# Reading a minibinder interface on a UEV domain

The starting design is a 69-residue helical minibinder that rests its third helix, the end of its second and the loop between them against its target, the UEV domain of zebrafish ubiquitin-conjugating enzyme E2 variant 3.

Target sequence: DVNSEPVKKVLSKYKFRDVAVEELQKVYRVYPDMKIMAGTYTSSDSLQKDLLKLVGNIPVVYQGRSYNIPILLWLLDSFPFTPPICYLRPTSSMVIREGKHVDSKGRIHLPALHNWDHPKSSVNALLAEMIGKFEEEPPLGTKS

Starting binder sequence: MLTEAARLTAKYLRERGVRVTPEAIRAARKLIERYGTDDPMAAKFYAAKIKELAEEYGIENLDEVLDEQ

Backbone model:
Amino acid sequence: DVNSEPVKKVLSKYKFRDVAVEELQKVYRVYPDMKIMAGTYTSSDSLQKDLLKLVGNIPVVYQGRSYNIPILLWLLDSFPFTPPICYLRPTSSMVIREGKHVDSKGRIHLPALHNWDHPKSSVNALLAEMIGKFEEEPPLGTKS
Amino acid sequence: MLTEAARLTAKYLRERGVRVTPEAIRAARKLIERYGTDDPMAAKFYAAKIKELAEEYGIENLDEVLDEQ
């Protein structure tokens, strides 16, 4: 959580840390089971960076059934003025269903991410859009 | 003398229909201090905060609202 030593160390390097904390507090009010963690982010060109990540599940209703979709949001060092980098976190029993909003590696693409303009954009609005799109086109299936 | 972040905050306030009074300028400076960042990337955030406070409490009361414990 925000007070753990690994998280505090990484957070201290964020350019907009107090604004970021306020944004994360708003996320926790809506999604109390989301967790903030420190981790090593590896970009597509293999460069590594110590960043914060927001890890948890979002609730999706599909065909009358409720599913918890595990996700991970990497928070870049100018967060919240840049969009998070969003991935599915499939368990060993899950497979990614590539589609309009999810690529084969589980990276999530949404209009909110491409039109990011904080504070008009917010993580809670992003998550709401994500839920809505995944209700239309579920991003994960069960392994046989 | 205003910083770039404060000047941009004033610009965004004008674009959003908020009069840029001395109270609004002081509010921008107080928010920059509170959030610890003078980076222009935060200017829209500061403008949104000021607009919300001005709509709720009135622009003439911003000093008092931002100074309360």
């Amino acid at each position: 959580d925000v007070n753990s030593e690994p998280v505090k160390k990484v957070l201290s390097k964020y350019k907009f840390r107090d604004v970021a904390v306020e944004e994360l507090q708003k996320v926790y009010r809506v999604y109390p089971d989301m967790k903030i963690m420190a981790g090593t982010y590896t970009s597509s060109d293999s460069l590594q960076k110590d960043l914060l990540k927001l890890v948890g599940n979002i609730p999706v209703v599909y065909q009358g059934r409720s599913y918890n979709i595990p996700i991970l949001l990497w928070l870049l060092d100018s967060f919240p003025f840049t969009p998070p980098i969003c991935y599915l976190r499939p368990t060993s029993s899950m497979v990614i269903r590539e589609g309009k909003h999810v690529d084969s590696k589980g990276r999530i693409h949404l209009p909110a991410l491409h039109n990011w303009d904080h504070p008009k954009s917010s993580v809670n609005a992003l998550l709401a859009e994500m839920i809505g799109k995944f209700e239309e086109e579920p991003p994960l299936g069960t392994k046989s | 003398m205003l910083t770039e972040a404060a000047r941009l905050t004033a610009k965004y306030l004008r674009e959003r229909g908020v009069r840029v009074t001395p109270e609004a300028i002081r509010a921008a400076r107080k928010l920059i201090e509170r959030y610890g960042t003078d980076d222009p990337m935060a200017a829209k955030f500061y403008a949104a905060k000021i607009k919300e406070l001005a709509e709720e409490y009135g622009i003439e009361n911003l000093d008092e609202v931002l100074d309360e414990q």

Binder T37, M41, A42 and F45 cover a nonpolar patch formed by target F16, V19, F81 and P119, while binder Y35, D39, K44 and K49 make polar contacts around it. All structures and effects on binding here are computed, not measured, and reflect a structure prediction model's judgement of the interface.

Each design alters the parent sequence, meaning the best binder so far. Substituted positions always belong to the binder.

## The face of helix 3

Problem 1. K to R at position 30, T to S at position 37 and F to Y at position 45 come together. K30 has no steady partner, T37 touches target F16, and F45 lies against target V19, F81 and P119. What happens?

Solution. Predicted binding is much weaker, and the binder cannot be placed reliably. A hydroxyl at position 45 may suit the nonpolar patch poorly, though no substitution is isolated.

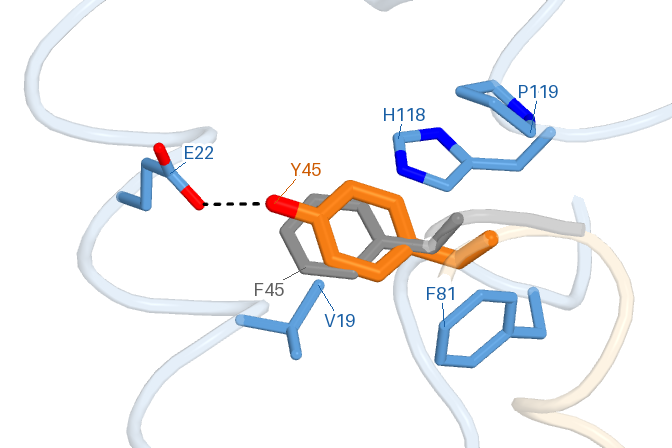
F to Y at position 45, with the old side chain gray, the new one orange, and target V19, E22, F81, H118 and P119 blue. Here and below, any dashes link polar atoms that lie close in one sampled model; a bond that most other predictions lack is treated as absent in the text.

Problem 2. What follows from R to K at position 19, I to V at position 25 and M to R at position 41? Only M41 contacts the target, at F16 and F81.

Solution. The design underperforms badly in silico, with no dependable binding arrangement. Either the loss of methionine's packing or a change within the binder's fold could be responsible.

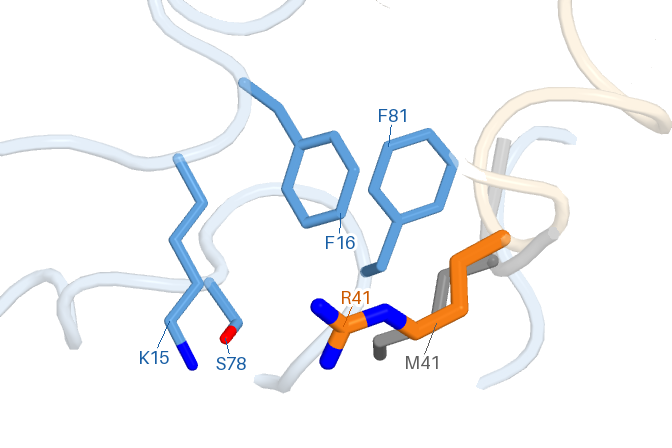
M to R at position 41, beside target K15, F16, S78 and F81.

Problem 3. Y35 hydrogen-bonds to target E22, while M41 and F45 share target F81. How do Y to H at position 35, M to F at position 41 and F to S at position 45 fare?

Solution. The modelled interface deteriorates sharply and its geometry becomes uncertain. Shrinking two aromatic side chains probably removes too much contact surface.

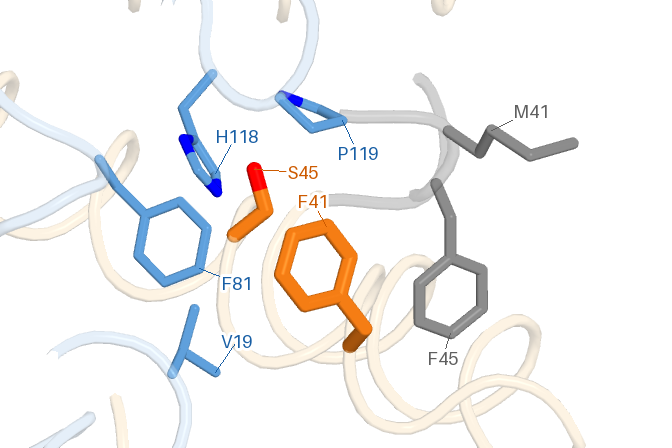
M to F at position 41 and F to S at position 45 near target V19, F81, H118 and P119, with the old binder overlaid on the new pose.

Problem 4. Consider E to K at position 33, M to R at position 41 and N to Q at position 61. M41 touches target F16 and F81; the others lack steady contacts. Which way does the prediction move?

Solution. Predicted binding is stronger, and this becomes the parent sequence. R41 leans on target F16 despite the nearby positive charge of target K15. Design 2 has the same arginine, so the accompanying substitutions seem to matter, in ways the contacts do not explain.

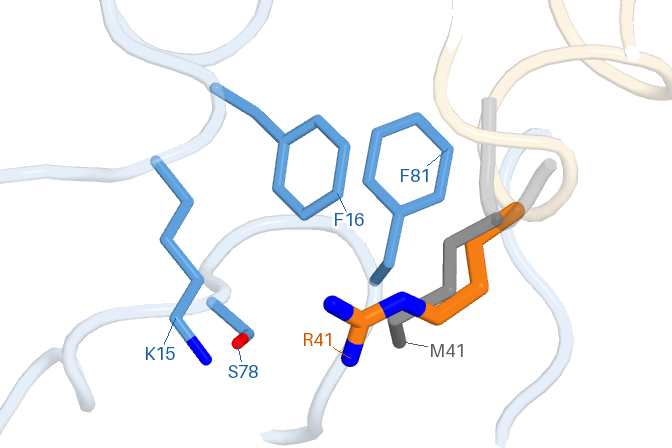
M to R at position 41, with target K15, F16, S78 and F81.

## Position 41 and the surrounding helices

Problem 5. R34 grazes target D18, and T37 and R41 both meet target F16. What comes of R to N at position 34, T to L at position 37 and R to Y at position 41?

Solution. The combination is expected to hurt greatly, and the binder finds no convincing seat. Leucine and tyrosine may fit poorly around target F16.

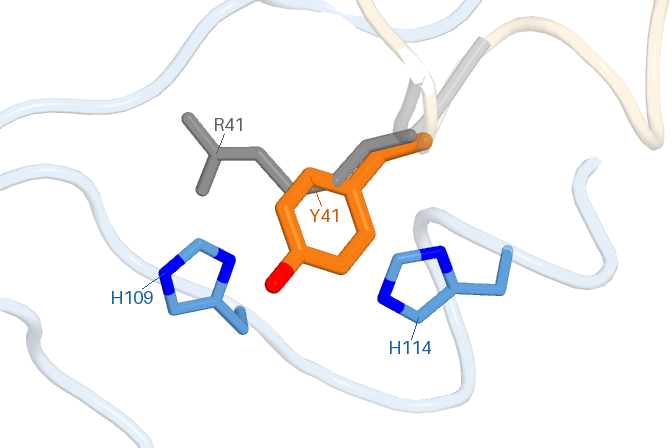
R to Y at position 41 near target H109 and H114, with the old binder overlaid on the new pose.

Problem 6. Take A to L at position 10, R to Q at position 41 and Q to N at position 61. Only R41 reaches the target, at F16. How does the design compare?

Solution. It falls far below the parent sequence in silico, leaving its contacts uncertain. Since N61 merely restores a starting residue, suspicion falls more on positions 10 and 41.

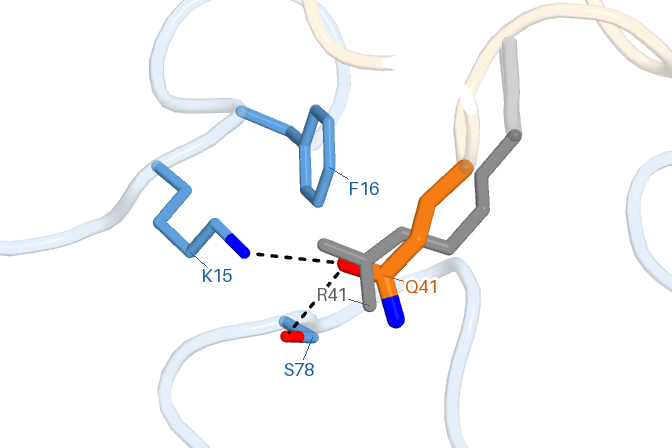
R to Q at position 41, beside target K15, F16 and S78.

Problem 7. A to E at position 6, T to I at position 9 and K to R at position 30 replace residues in helices 1 and 2 without steady target contacts. What is the effect?

Solution. The modelled interface improves, and all three are carried forward. None engages the target, but R41 now also touches target F81. The substitutions may act indirectly, through how the helices sit.

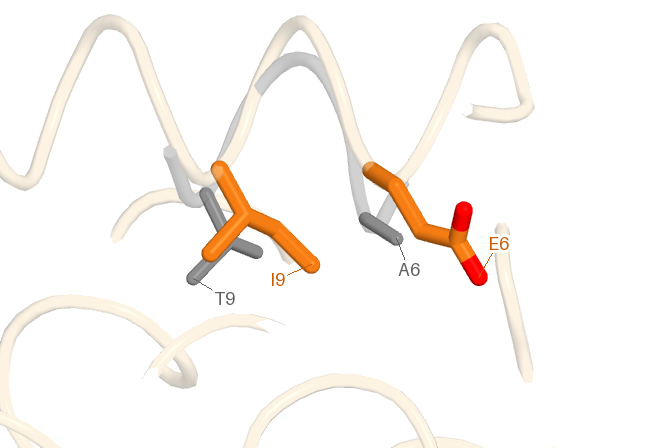
A to E at position 6 and T to I at position 9, with no target residue close enough to draw.

Problem 8. D39 forms a salt bridge with target K15, R41 hydrogen-bonds to target S78, and A42 nestles against target F16 and F81. What about D to E at position 39, R to Y at position 41 and A to I at position 42?

Solution. Predicted binding is far weaker, with no trustworthy placement. Isoleucine may overfill alanine's space, and tyrosine may not reproduce arginine's hydrogen bond.

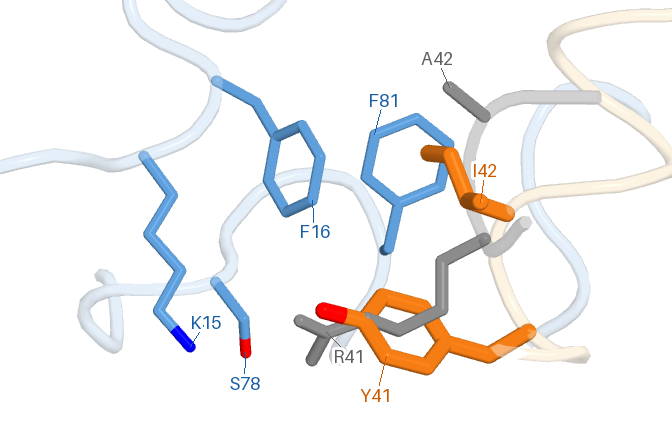
R to Y at position 41 and A to I at position 42, with target K15, F16, S78 and F81.

Problem 9. How do A to V at position 5, L to A at position 13 and L to A at position 53 fare? These sites in helices 1 and 3 have no steady target partners.

Solution. The design outperforms the parent sequence in silico and replaces it. The new residues stay off the target, and R41 loses its contact with target F81, which therefore seems dispensable. The contacts do not account for the gain.

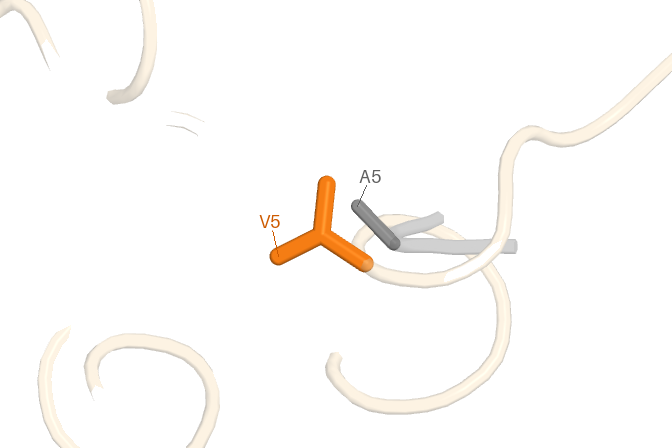
A to V at position 5, with no target residue nearby.

Problem 10. E to K at position 23, Y to F at position 46 and E to K at position 64 alter helix 2, helix 3 and a loop, at sites without lasting target contact. What results?

Solution. Predicted binding is slightly stronger, making this the parent sequence. A42 regains a contact with target F16, while the new residues make none. A small shift of helix 3 is one possible cause.

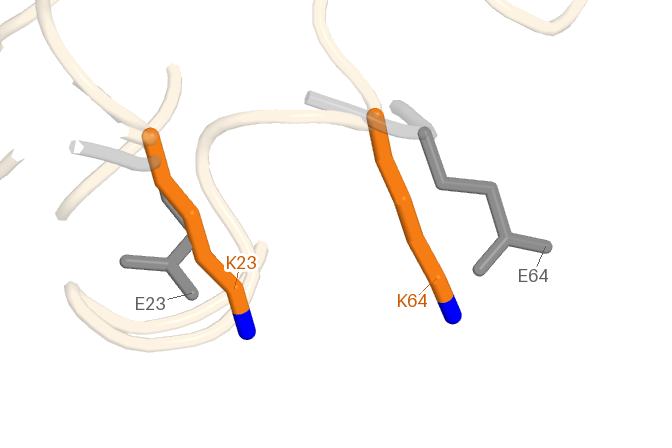
E to K at positions 23 and 64, with no target residue in range.

## The nonpolar patch and its rim

Problem 11. T37 and R41 touch target F16, and F45 covers target V19, F81 and P119. What follows T to L at position 37, R to D at position 41 and F to L at position 45?

Solution. The modelled interface deteriorates severely, and no clear pose emerges. Aspartate lacks arginine's reach and leucine lacks phenylalanine's flat ring, so both plausibly cover the patch less well.

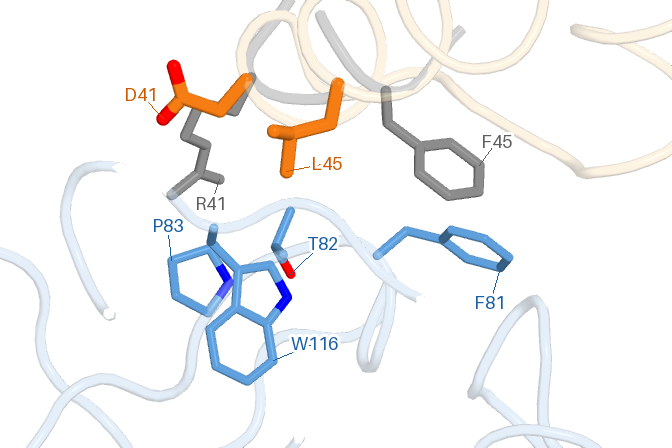
F to L at position 45 and R to D at position 41 near target F81, T82, P83 and W116, with the old binder overlaid on the new pose.

Problem 12. Consider T to I at position 37, K to M at position 44 and F to T at position 45. T37 and F45 lie on the patch, and K44 pairs with target D117. How does the prediction respond?

Solution. The set is expected to hurt considerably, and the binder's location is unresolved. Methionine cannot form a salt bridge, and threonine probably leaves nonpolar surface exposed.

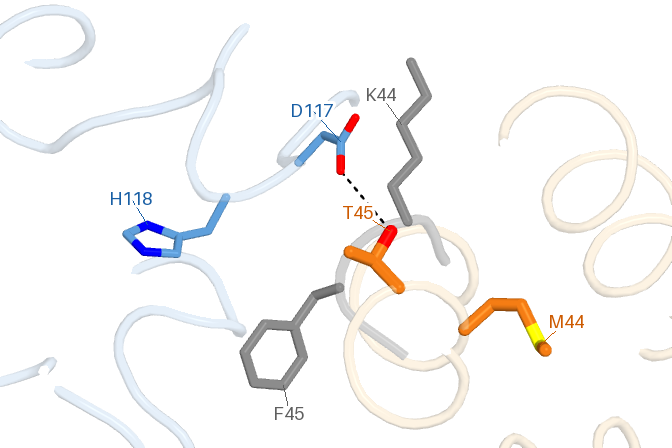
F to T at position 45 and K to M at position 44 near target D117 and H118, with the old binder overlaid on the new pose.

Problem 13. What do V to I at position 18, Y to N at position 35 and D to E at position 67 do? Only Y35 meets the target, lying along D18, V19 and E22.

Solution. This design underperforms heavily in silico and cannot be positioned with confidence. Losing tyrosine's ring and its hydrogen bond to target E22 is the likeliest cause, as the other substitutions are conservative.

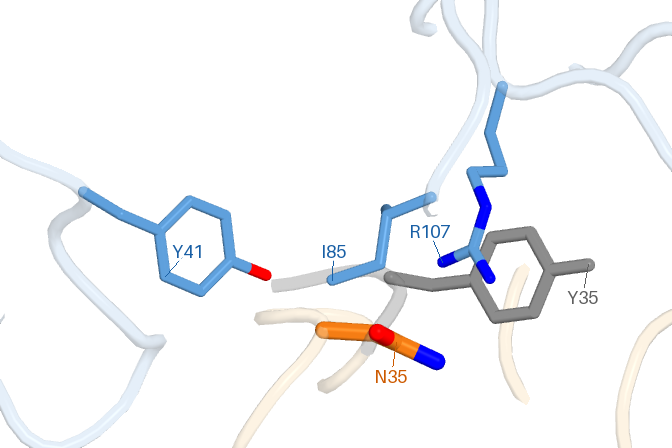
Y to N at position 35 near target Y41, I85 and R107, with the old binder overlaid on the new pose.

Problem 14. F45 sits on the patch, A48 brushes target P119, and K49 pairs with target E22 near target K26. How do F to R at position 45, A to Q at position 48 and K to R at position 49 fare?

Solution. Predicted binding is much weaker, and the new contacts cannot be trusted. Putting a charge against nonpolar side chains at position 45 is probably costly.

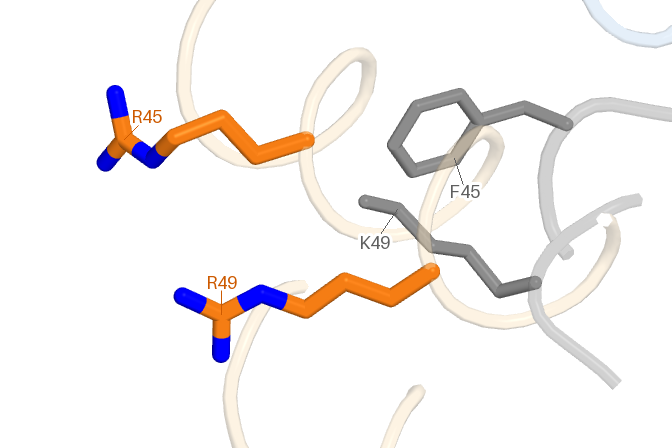
F to R at position 45 and K to R at position 49, with the old binder overlaid on the new pose and no target residue nearby.

## The connecting loop and its flanking helices

Problem 15. D39 and R41 rest on target F16, R41 bonds to target S78, and K44 pairs with target D117. What comes of D to L at position 39, R to L at position 41 and K to V at position 44?

Solution. The modelled interface deteriorates greatly, without a settled pose. These nonpolar side chains can supply neither the hydrogen bond nor the salt bridge, which may help orient the binder.

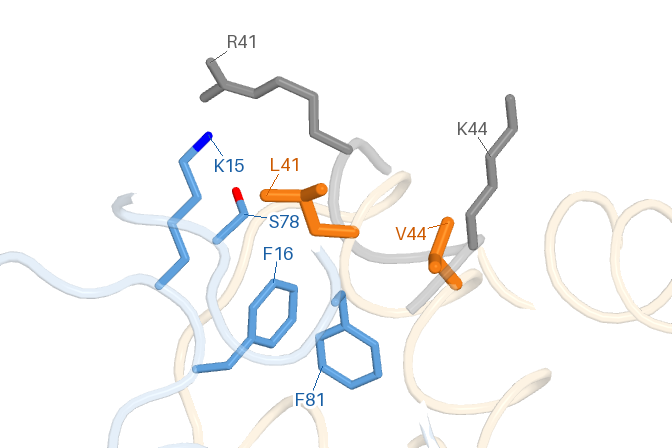
R to L at position 41 and K to V at position 44 near target K15, F16, S78 and F81, with the old binder overlaid on the new pose.

Problem 16. Take D to Q at position 39, A to I at position 42 and K to Y at position 44. D39 and A42 touch target F16, and K44 reaches target D117. What happens?

Solution. Predicted binding is far weaker, and the docking is doubtful. As in design 8, isoleucine may crowd target F16 and F81, although the lost charges could matter too.

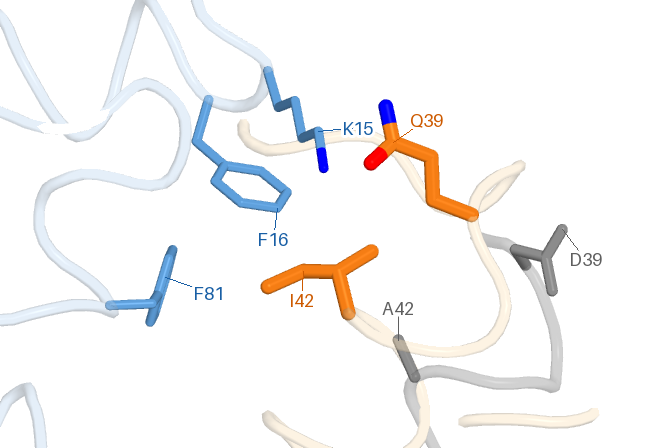
A to I at position 42 and D to Q at position 39 near target K15, F16 and F81, with the old binder overlaid on the new pose.

Problem 17. R34 skims target D18, while R41 and F45 cover the patch. What is the effect of R to E at position 34, R to E at position 41 and F to Y at position 45?

Solution. Together they are expected to hurt badly, and no reliable complex emerges. E34 may repel target D18, E41 may lose arginine's contacts, and Y45 repeats the hydroxyl of design 1.

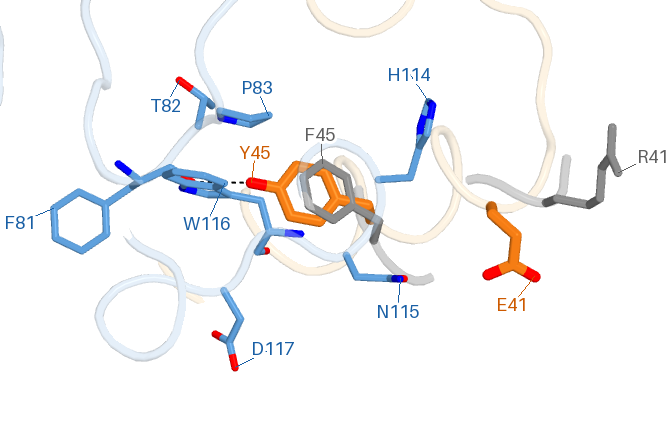
F to Y at position 45 and R to E at position 41 near target F81, P83, W116 and D117, with the old binder overlaid on the new pose.

Problem 18. How do A to L at position 10, F to Y at position 46 and D to E at position 67 fare? None of the old residues steadily contacts the target.

Solution. Predicted binding is essentially unchanged, so the parent sequence stays. R34 gains a salt bridge with target D18, perhaps offsetting the contacts that R41, A42 and F45 lose with target S78, F16 and P119, respectively. L10 and E67 appear tolerable, pointing toward position 41 in design 6 and position 35 in design 13.

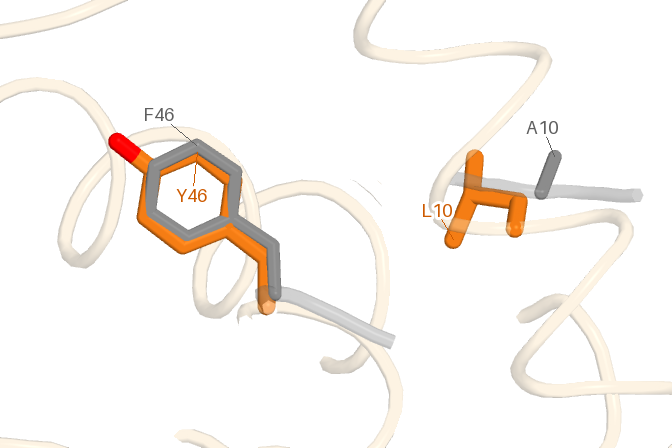
A to L at position 10 and F to Y at position 46, with no target residue nearby.

Problem 19. Y35 bonds to target E22, D39 touches target F16, and K44 pairs with target D117. What follows Y to L at position 35, D to L at position 39 and K to Q at position 44?

Solution. The design underperforms by a wide margin in silico, with no well-defined placement. Giving up polar links on both sides of the patch is a plausible reason.

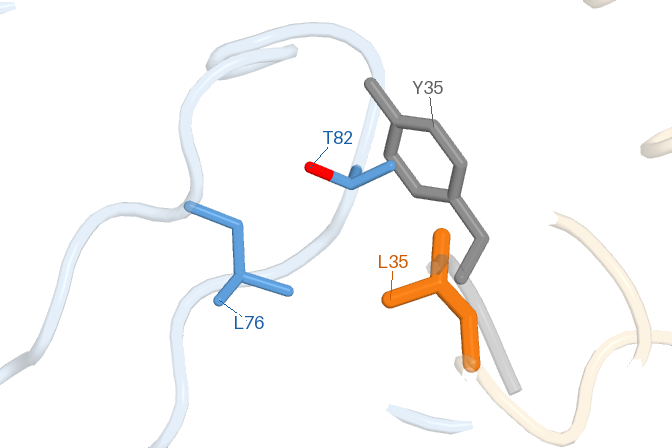
Y to L at position 35 near target L76 and T82, with the old binder overlaid on the new pose.

## The whole interface

The best is design 10, which also carries the substitutions of designs 4, 7 and 9. Its interface is confidently modelled, and its predicted binding is far stronger than the starting design's.

Final binder sequence: MLTEVERLIAKYARERGVRVTPKAIRAARRLIKRYGTDDPRAAKFFAAKIKEAAEEYGIEQLDKVLDEQ

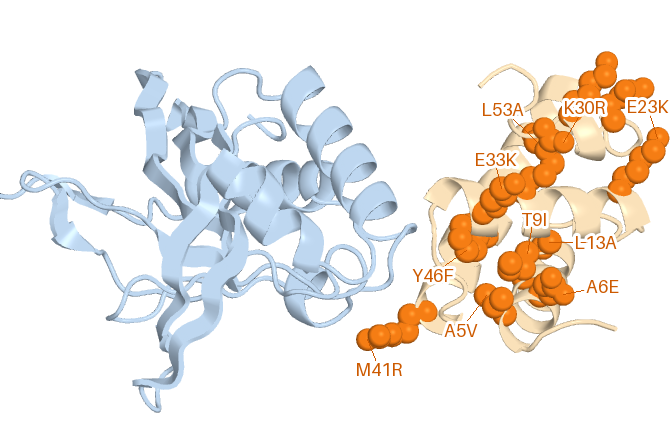
The final complex, with the target pale blue, the binder pale orange and side chains that differ from the start as orange spheres.

The predictions favor a binder that covers target F16, V19, F81 and P119 with a nonpolar aromatic ring at position 45, a small residue at 42, and compact T37 and D39 in the loop. At position 41 they favor arginine, given suitable accompanying substitutions, lying on target F16 and hydrogen-bonding to target S78. Around the rim, they favor tyrosine at 35 and lysine at 49 for target E22, and lysine at 44 for target D117.

They disfavor combinations that replace F45 or Y35, enlarge A42, exchange R41 or remove the charge of K44. Every gain includes substitutions away from the interface, so the supporting helices are worth varying. Because substitutions always come in groups, each single-position preference remains an inference.